Student: What surface does this antibody Fv cover on its target, a DUF2007 domain-containing protein from unclassified Rickettsiales?

The target sequence is MKILVKTNELIFLSWVKHQLNQNDINFLVFDEFISSTEGNINAFPVRVLVSENDYEKAKKLITRKESTEN

The starting design is VH: EVQLVESGGGLVQPGGSLRLSCAASGYTFTDYFMHWVRQAPGKGLEWVGMILPYEGLTRFNPNFKDRFTISADTSKNTAYLQMNSLRAEDTAVYYCATGGGPGFYLDYWGQGTLVTVSS VL: DIQMTQSPSSLSASVGDRVTITCKSSQSLYYSNTGKNALAWYQQKPGKAPKLLIYWASSLESGVPSRFSGSGSGTDFTLTISSLQPEDFATYYCQQGLTLPLTFGQGTKVEIK

A model of the two together, with the target as the first chain:
Amino acid sequence: MKILVKTNELIFLSWVKHQLNQNDINFLVFDEFISSTEGNINAFPVRVLVSENDYEKAKKLITRKESTEN
Amino acid sequence: EVQLVESGGGLVQPGGSLRLSCAASGYTFTDYFMHWVRQAPGKGLEWVGMILPYEGLTRFNPNFKDRFTISADTSKNTAYLQMNSLRAEDTAVYYCATGGGPGFYLDYWGQGTLVTVSS
Amino acid sequence: DIQMTQSPSSLSASVGDRVTITCKSSQSLYYSNTGKNALAWYQQKPGKAPKLLIYWASSLESGVPSRFSGSGSGTDFTLTISSLQPEDFATYYCQQGLTLPLTFGQGTKVEIK
């Protein structure tokens, strides 16, 4: 599993999860509870992890390097 | 093709309220953020706020806290900006714009709708 | 909040000139998830909506002419038009996308002599 994103911005986190789900990419979310109780700024951002095999696909999906519709 | 069409602008008195609409087509409405950005006449761009239509989560520029709300109707592919307690300085063209991802880039914009707050 | 300051506020140039616009942020725009800077450039012609030109500081949006380029990192960014064309009369805005609220530079108006 590789870290795809680290974030304390919950609207962005929700968007990432939605994009991954819509594209059938499995992921794990770490430290979501800690981030929620500490607000948007802390030393332990929420992390979204994907498999090494899915990493490049997932990264392209969320970085908008290619197309927003492909 | 992606199209965003704002409507609902017009003349309103100070203290009044107005609801703007942004009708979206040509892409999956629930998959991307919808933003509102305004521009006072002869001035620069100011971000008003955003919504993720998939679940209705919003964020706002603190300058508009408690006066403006953003909502979406996913059955109509439409986002809304509800503006209350309007002031003369709220006079601007209001744009909707969509985009996703980190960096919050605004890929597609509507044509804008003019809101004039005047006695 | 991250403040964005553009320079100059306006400029006049001739067709064919190299034009440079700068944008400075009050804090670094480096985004560790991508290893890139969360800065965009927009072009706005009178009476029209802004149009995205550059994202991730230096990536050219599809359909944007190659005479446009972006550079910079951290807090200092530059939009360059290598050979100004008549259709490049516009106001240009930088925008940071690292943190909410999103913020824009005040704009740079490019006029032809």
């Amino acid at each position: 599993m590789k870290i795809l994103v680290k974030t304390n911005e919950l609207i962005f986190l929700s968007w990432v999860k939605h994009q991954l789900n819509q594209n059938d990419i499995n992921f794990l979310v770490f430290d979501e509870f800690i981030s929620s109780t500490e607000g948007n700024i802390n030393a332990f951002p929420v992390r979204v992890l994907v498999s090494e095999n899915d990493y490049e696909k997932a990264k392209k999906l969320i970085t908008r390097k290619e197309s927003t519709e492909n | 093709e992606v199209q965003l069409v704002e409507s609902g602008g017009g003349l309103v008195q100070p203290g009044g309220s107005l609801r703007l609409s942004c009708a979206a087509s040509g892409y999956t409405f629930t998959d991307y953020f919808m933003h509102w950005v305004r521009q006072a006449p002869g001035k620069g761009l100011e971000w008003v706020g955003m919504i993720l239509p998939y679940e209705g989560l919003t964020r706002f520029n603190p300058n508009f806290k408690d006066r403006f709300t953003i909502s979406a109707d996913t059955s109509k592919n439409t986002a809304y900006l509800q503006m209350n307690s309007l002031r003369a300085e709220d006079t601007a063209v209001y744009y909707c714009a969509t985009g996703g991802g980190p960096g919050f880039y605004l890929d597609y914009w509507g044509q804008g709708t003019l809101v004039t707050v005047s006695s | 909040d991250i403040q964005m300051t553009q320079s100059p506020s306006s400029l006049s140039a001739s067709v064919g000139d190299r034009v440079t616009i700068t944008c400075k942020s009050s804090q670094s725009l480096y985004y560790s998830n991508t290893g890139k800077n969360a800065l965009a450039w927009y072009q706005q012609k009178p009476g029209k909506a802004p149009k995205l030109l550059i994202y991730w500081a230096s990536s050219l949006e599809s359909g944007v002419p190659s005479r446009f380029s972006g550079s910079g990192s951290g807090t200092d960014f530059t939009l360059t038009i290598s050979s100004l064309q008549p259709e490049d009369f516009a106001t240009y805005y930088c925008q940071q996308g690292l943190t909410l609220p999103l913020t824009f530079g005040q704009g740079t108006k490019v006029e032809i002599k």

Tutor: It mainly covers one face of a helix, from Ile11 to Gln19, where hydrophobic and polar side chains sit together. It also reaches Val5, Lys6 and Glu9 ahead of that helix, and a loop around Arg64. The structures and binding effects here may be plausible, but all are computed rather than measured. Antibody residues carry H: or L: for the heavy or light chain and are numbered sequentially along each; target residues have no prefix.

Student: What does the first step, H:Ile51 to Tyr, do?

Tutor: It is predicted to impair binding severely. This CDR-H2 isoleucine only grazes Ile11, and with tyrosine no reliable binding arrangement emerges. So slight a contact cannot explain the loss, though the larger ring may disturb the loop's own packing. The starting design remains the parent sequence, the best so far, on which the next edit is made.

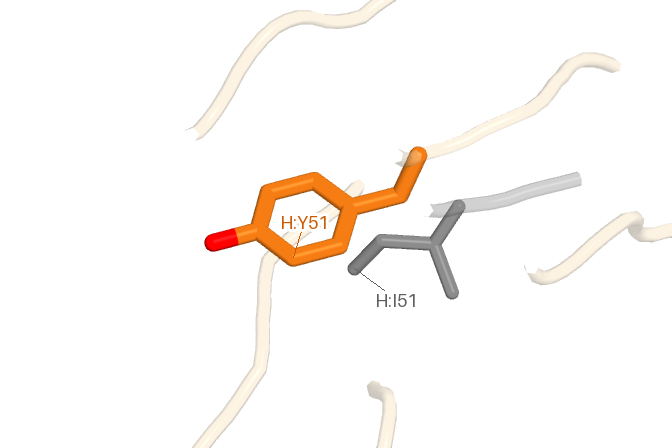
H:Ile51 to Tyr, with the old side chain gray and the new one orange; target residues, blue in the close-ups, are too distant to appear here. Dashes in these pictures mark polar contacts in a single prediction; the text goes by what most predictions agree on, which may be fewer bonds.

Student: How about H:Asp107 to Trp, in CDR-H3?

Tutor: That design is predicted to bind better, and it becomes the parent sequence. Aspartate forms a salt bridge with Arg64, whereas tryptophan packs against the same residue. A broad ring can lie along an arginine side chain, which may be worth more than a charge pair on a loop open to water. The gain comes despite a lost backbone hydrogen bond from H:Thr30 to His18.

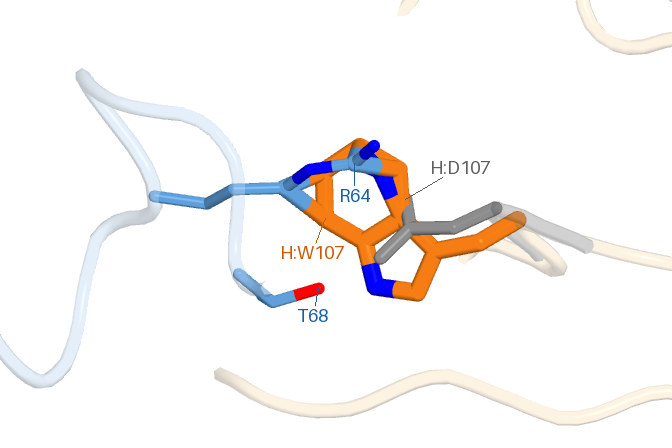
H:Asp107 to Trp, with target Arg64 and Thr68.

Student: What happens with H:Arg59 to Thr?

Tutor: Here the edit is predicted to impair binding, so H:Arg59 stays. The CDR-H2 arginine pairs with Glu9 and rests against Ile11. Threonine keeps the Ile11 contact but, being short and neutral, cannot form the salt bridge. L:Asn33 also loses its hydrogen bond to the Lys6 backbone. New hydrogen bonds from H:Tyr32 to Glu66 and H:Tyr108 to Lys65 apparently do not compensate.

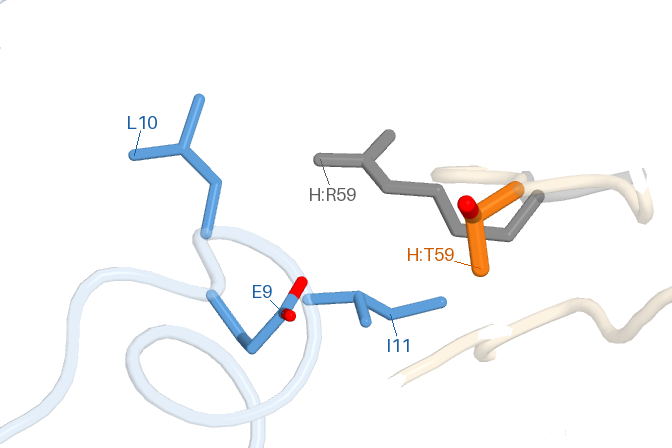
H:Arg59 to Thr, beside target Glu9, Leu10 and Ile11.

Student: Suppose H:Thr30 to Gly comes together with H:Trp107 to Asp.

Tutor: The pair is predicted to bind far worse, and neither edit is kept. Position 30, in CDR-H1, only brushes His18 with either residue. At 107, packing on Arg64 gives way to salt bridges with Arg64 and Lys65. The result fits the earlier preference for tryptophan, but glycine could also loosen CDR-H1, so the blame cannot be apportioned.

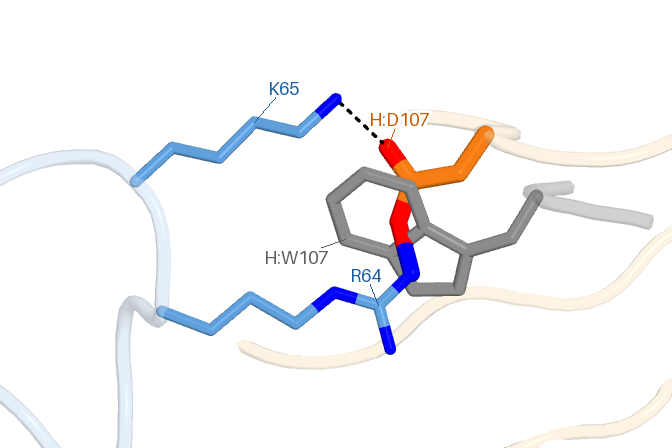
H:Trp107 to Asp, with target Arg64 and Lys65.

Student: And H:Tyr32 to Ser?

Tutor: Binding is predicted to stay about the same. The CDR-H1 tyrosine makes only glancing contact with Trp15 and Gln19. Serine instead hydrogen-bonds to Glu66, while H:Val2 comes to rest against Thr68. These small changes may offset one another, and the parent sequence keeps its tyrosine.

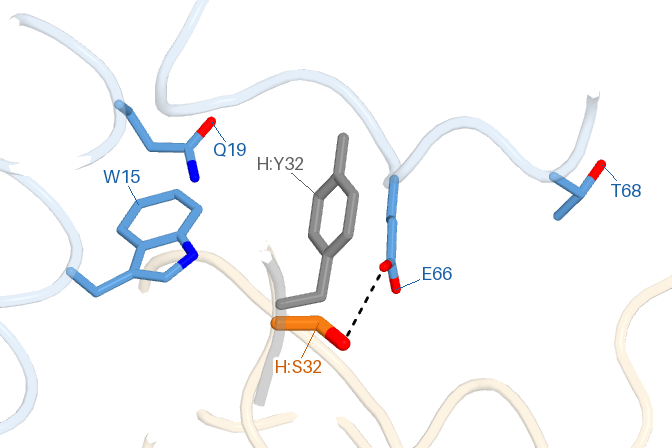
H:Tyr32 to Ser, among target Trp15, Gln19, Glu66 and Thr68.

Student: What follows from H:Gly101 to Tyr?

Tutor: This variant is predicted to bind much worse and is set aside. The CDR-H3 glycine lightly touches Phe12, Trp15 and Ile62, and with tyrosine the complex cannot be modelled with confidence. There may be no room for a ring, or the loop may need a backbone shape that glycine adopts most easily.

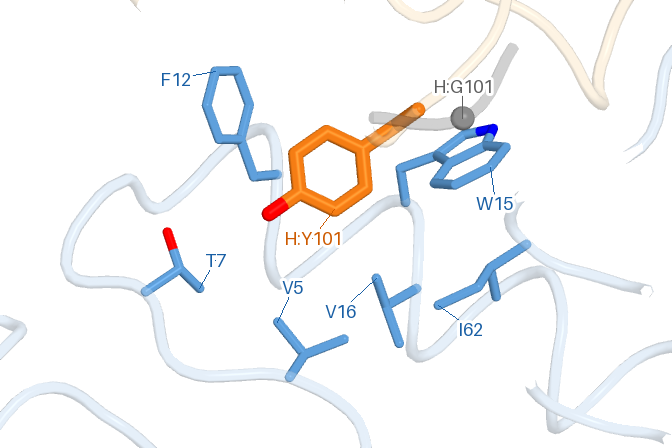
H:Gly101 to Tyr, with nearby target residues including Phe12, Trp15 and Ile62.

Student: How does H:Asp31 to Trp fare?

Tutor: It is predicted to impair binding greatly, so the aspartate stays. In CDR-H1, H:Asp31 makes backbone hydrogen bonds with Trp15 and Gln19, and both hydrogen-bonds to His18 and packs against it. Tryptophan retains the backbone bonds and packs on His18 and Gln22, but the hydrogen bond to His18 disappears. A small polar partner seems to suit that histidine better than added bulk.

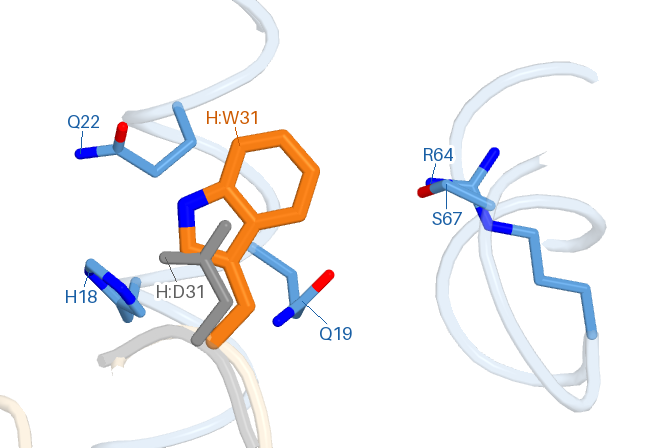
H:Asp31 to Trp, with target His18, Gln19 and Gln22 among its neighbours.

Student: What about H:Gly101 to Asp?

Tutor: The design is predicted to bind far worse, and glycine is retained. Aspartate skims Phe12, Trp15 and Ile62, as glycine does, plus Thr63 and Arg64, but forms no salt bridge. A charge beside hydrophobic residues may be costly. Since tyrosine also fares badly, limited space or a need for glycine's flexibility is the simpler inference.

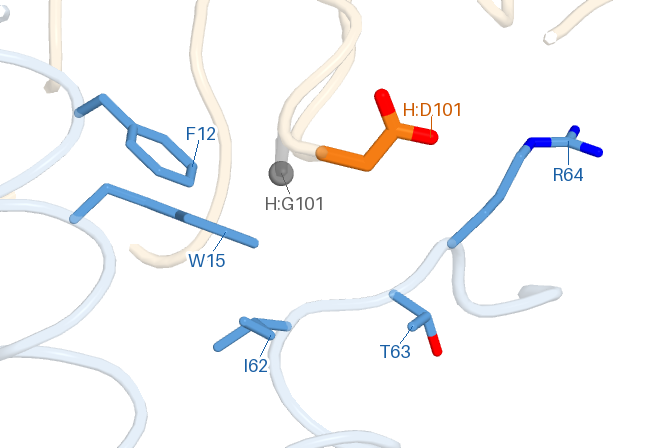
H:Gly101 to Asp, near target Phe12, Trp15, Ile62, Thr63 and Arg64.

Student: What is the outcome of H:Arg59 to Leu?

Tutor: Leucine is predicted to impair binding sharply, leaving the parent sequence unchanged. Arginine's contacts with Glu9 and Ile11 give way to a complex too uncertain to interpret. Neither leucine nor threonine can pair with Glu9, which suggests that the positive charge matters. The contacts do not explain why leucine does worse than threonine.

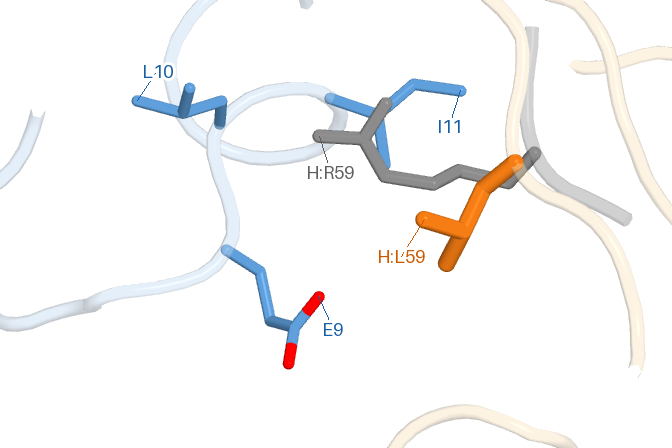
H:Arg59 to Leu, next to target Glu9, Leu10 and Ile11.

Student: Where does H:Leu52 to Phe lead?

Tutor: It is predicted to improve binding and is carried forward in the parent sequence. This CDR-H2 leucine lies against Ile11, Ser14 and Trp15. Phenylalanine keeps those contacts and extends to His18, a turn further along the helix, so its flat ring probably covers this face more fully. H:Tyr108 also gains a hydrogen bond to Lys65.

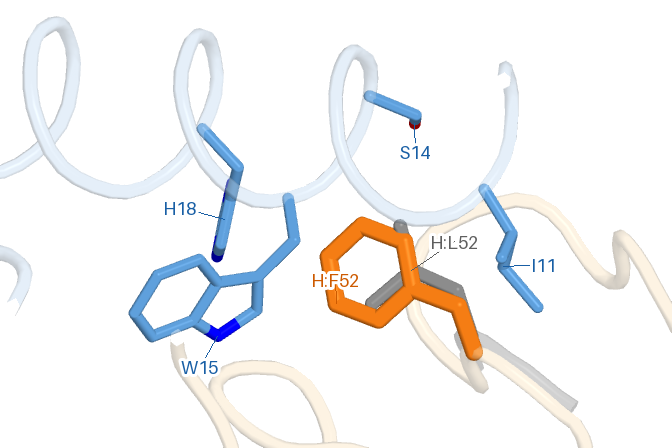
H:Leu52 to Phe, against target Ile11, Ser14, Trp15 and His18.

Student: Take H:Asp31 to Ile combined with H:Phe52 to Met.

Tutor: Together they are predicted to bind much worse, and both are dropped. No dependable structure of the complex emerges. Isoleucine lacks aspartate's ability to hydrogen-bond to His18 through its side chain, and flexible methionine replaces the ring spanning Ile11 to His18. Either edit, or both, could be responsible.

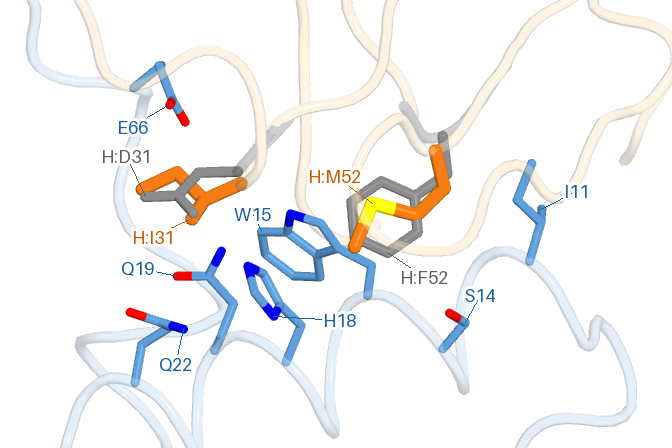
H:Asp31 to Ile and H:Phe52 to Met, with target residues including Ile11, Ser14, Trp15 and His18.

Student: And H:Phe52 to Val on its own?

Tutor: That edit is predicted to impair binding heavily, so phenylalanine remains. Valine reaches only Ile11, giving up the packing on Ser14, Trp15 and His18. H:Tyr54 gains hydrogen bonds to Ser14 and the Trp15 backbone, while H:Tyr108 loses its bond to Lys65. From valine through leucine to phenylalanine, wider coverage of the helix goes with better predicted binding.

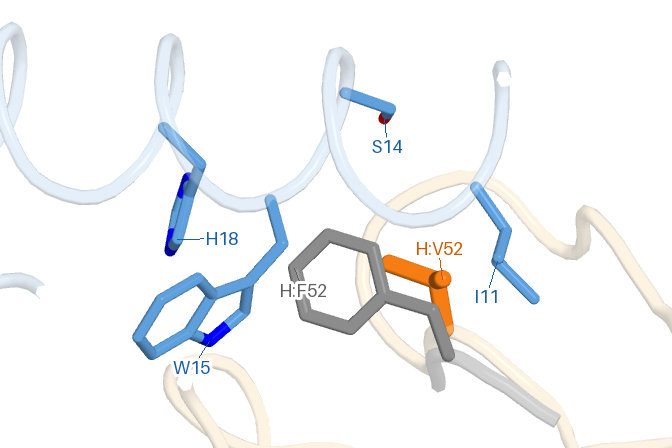
H:Phe52 to Val, facing target Ile11, Ser14, Trp15 and His18.

Student: What comes of H:Gly26 to Arg with H:Tyr27 to Phe?

Tutor: The pair is predicted to leave binding essentially unchanged and is not adopted. Neither original CDR-H1 residue has a lasting contact with the target, and the replacements merely brush Thr68. These positions appear to lie at the fringe of the interface.

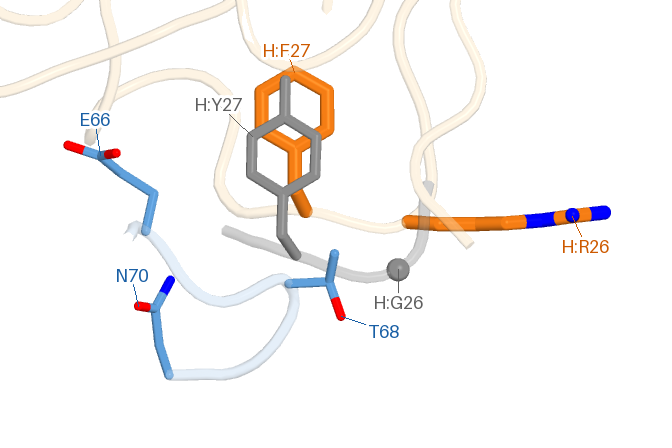
H:Gly26 to Arg and H:Tyr27 to Phe, near target Glu66, Thr68 and Asn70.

Student: How do H:Tyr32 to Trp and H:Glu55 to Asp do together?

Tutor: With both, the design is predicted to bind better, and it becomes the parent sequence. Position 32 now packs on Glu66 with either ring, and CDR-H2 position 55 hydrogen-bonds to Ser14 with either acid. Tryptophan offers more surface, and the shorter aspartate may hold its bond with less freedom to move. The unchanged partners do not explain the gain, though, and neither edit can be credited alone.

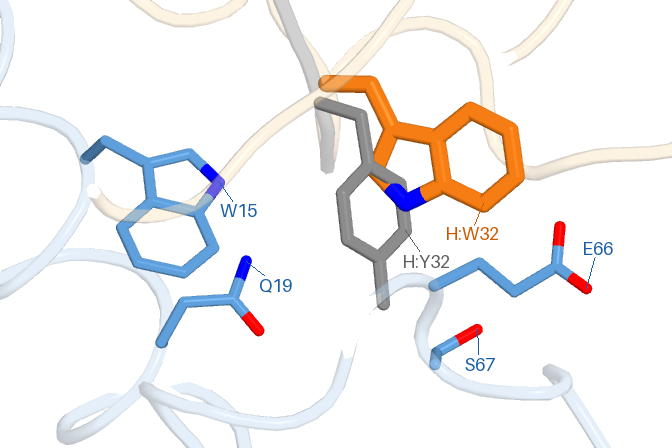
H:Tyr32 to Trp, with target Trp15, Gln19, Glu66 and Ser67.

Student: What does H:Pro102 to Gly do?

Tutor: It is predicted to bind about as well as the parent sequence, which keeps proline. The CDR-H3 proline packs on Phe12, whereas glycine only grazes Phe12, Trp15 and Ile62. Meanwhile L:Thr34 gains packing on Thr63, which may balance the loss.

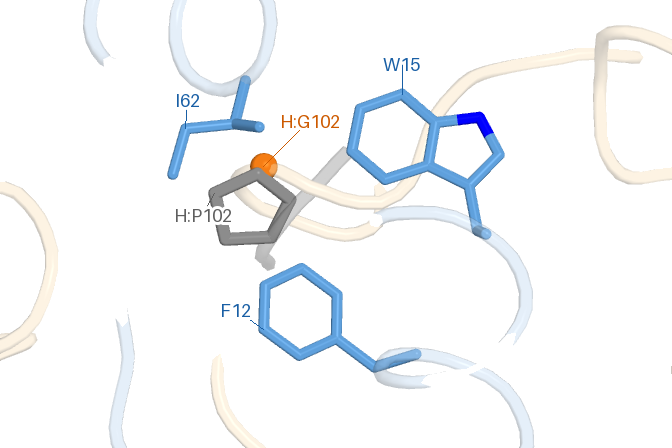
H:Pro102 to Gly, beside target Phe12, Trp15 and Ile62.

Student: Which design comes out best overall?

Tutor: The one carrying H:Asp107 to Trp, H:Leu52 to Phe, H:Tyr32 to Trp and H:Glu55 to Asp. It is predicted to bind far better than the start, with moderate confidence in the modelled interface. In this complex H:Trp107 packs on Lys65 rather than Arg64, and L:Glu61 forms a salt bridge with that lysine.

Its sequence is VH: EVQLVESGGGLVQPGGSLRLSCAASGYTFTDWFMHWVRQAPGKGLEWVGMIFPYDGLTRFNPNFKDRFTISADTSKNTAYLQMNSLRAEDTAVYYCATGGGPGFYLWYWGQGTLVTVSS VL: DIQMTQSPSSLSASVGDRVTITCKSSQSLYYSNTGKNALAWYQQKPGKAPKLLIYWASSLESGVPSRFSGSGSGTDFTLTISSLQPEDFATYYCQQGLTLPLTFGQGTKVEIK

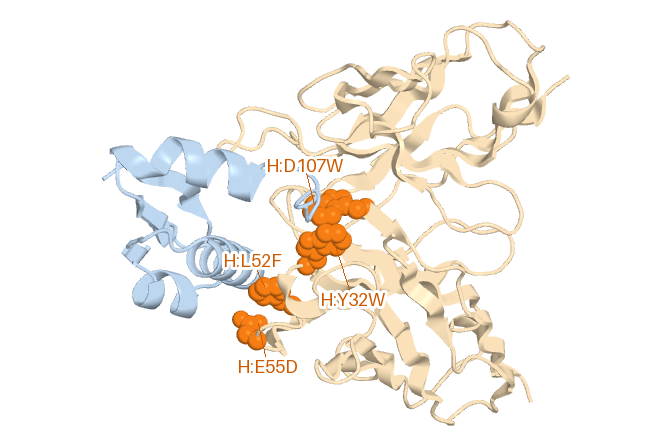
The whole final complex, with the target pale blue, the binder pale orange and side chains that differ from the start as orange spheres.

Student: So what does this target want from a binder?

Tutor: The predictions favor hydrophobic cover over Ile11 and Trp15, supplied by H:Phe33, H:Met50, H:Leu57 and an aromatic ring at H:52 that also reaches His18. Around it they favor matched polar partners: H:Asp31 for His18, H:Arg59 for Glu9 and an acid at H:55 for Ser14, with aspartate there supported only alongside H:Trp32. By the Arg64 and Lys65 loop, they prefer tryptophan to aspartate at H:107.

They argue against shrinking H:52, removing the charge at H:59, or putting a hydrophobic side chain at H:31, tyrosine at H:51, or tyrosine or aspartate in place of H:Gly101. Positions H:26, H:27 and H:102 appear tolerant of the edits tried.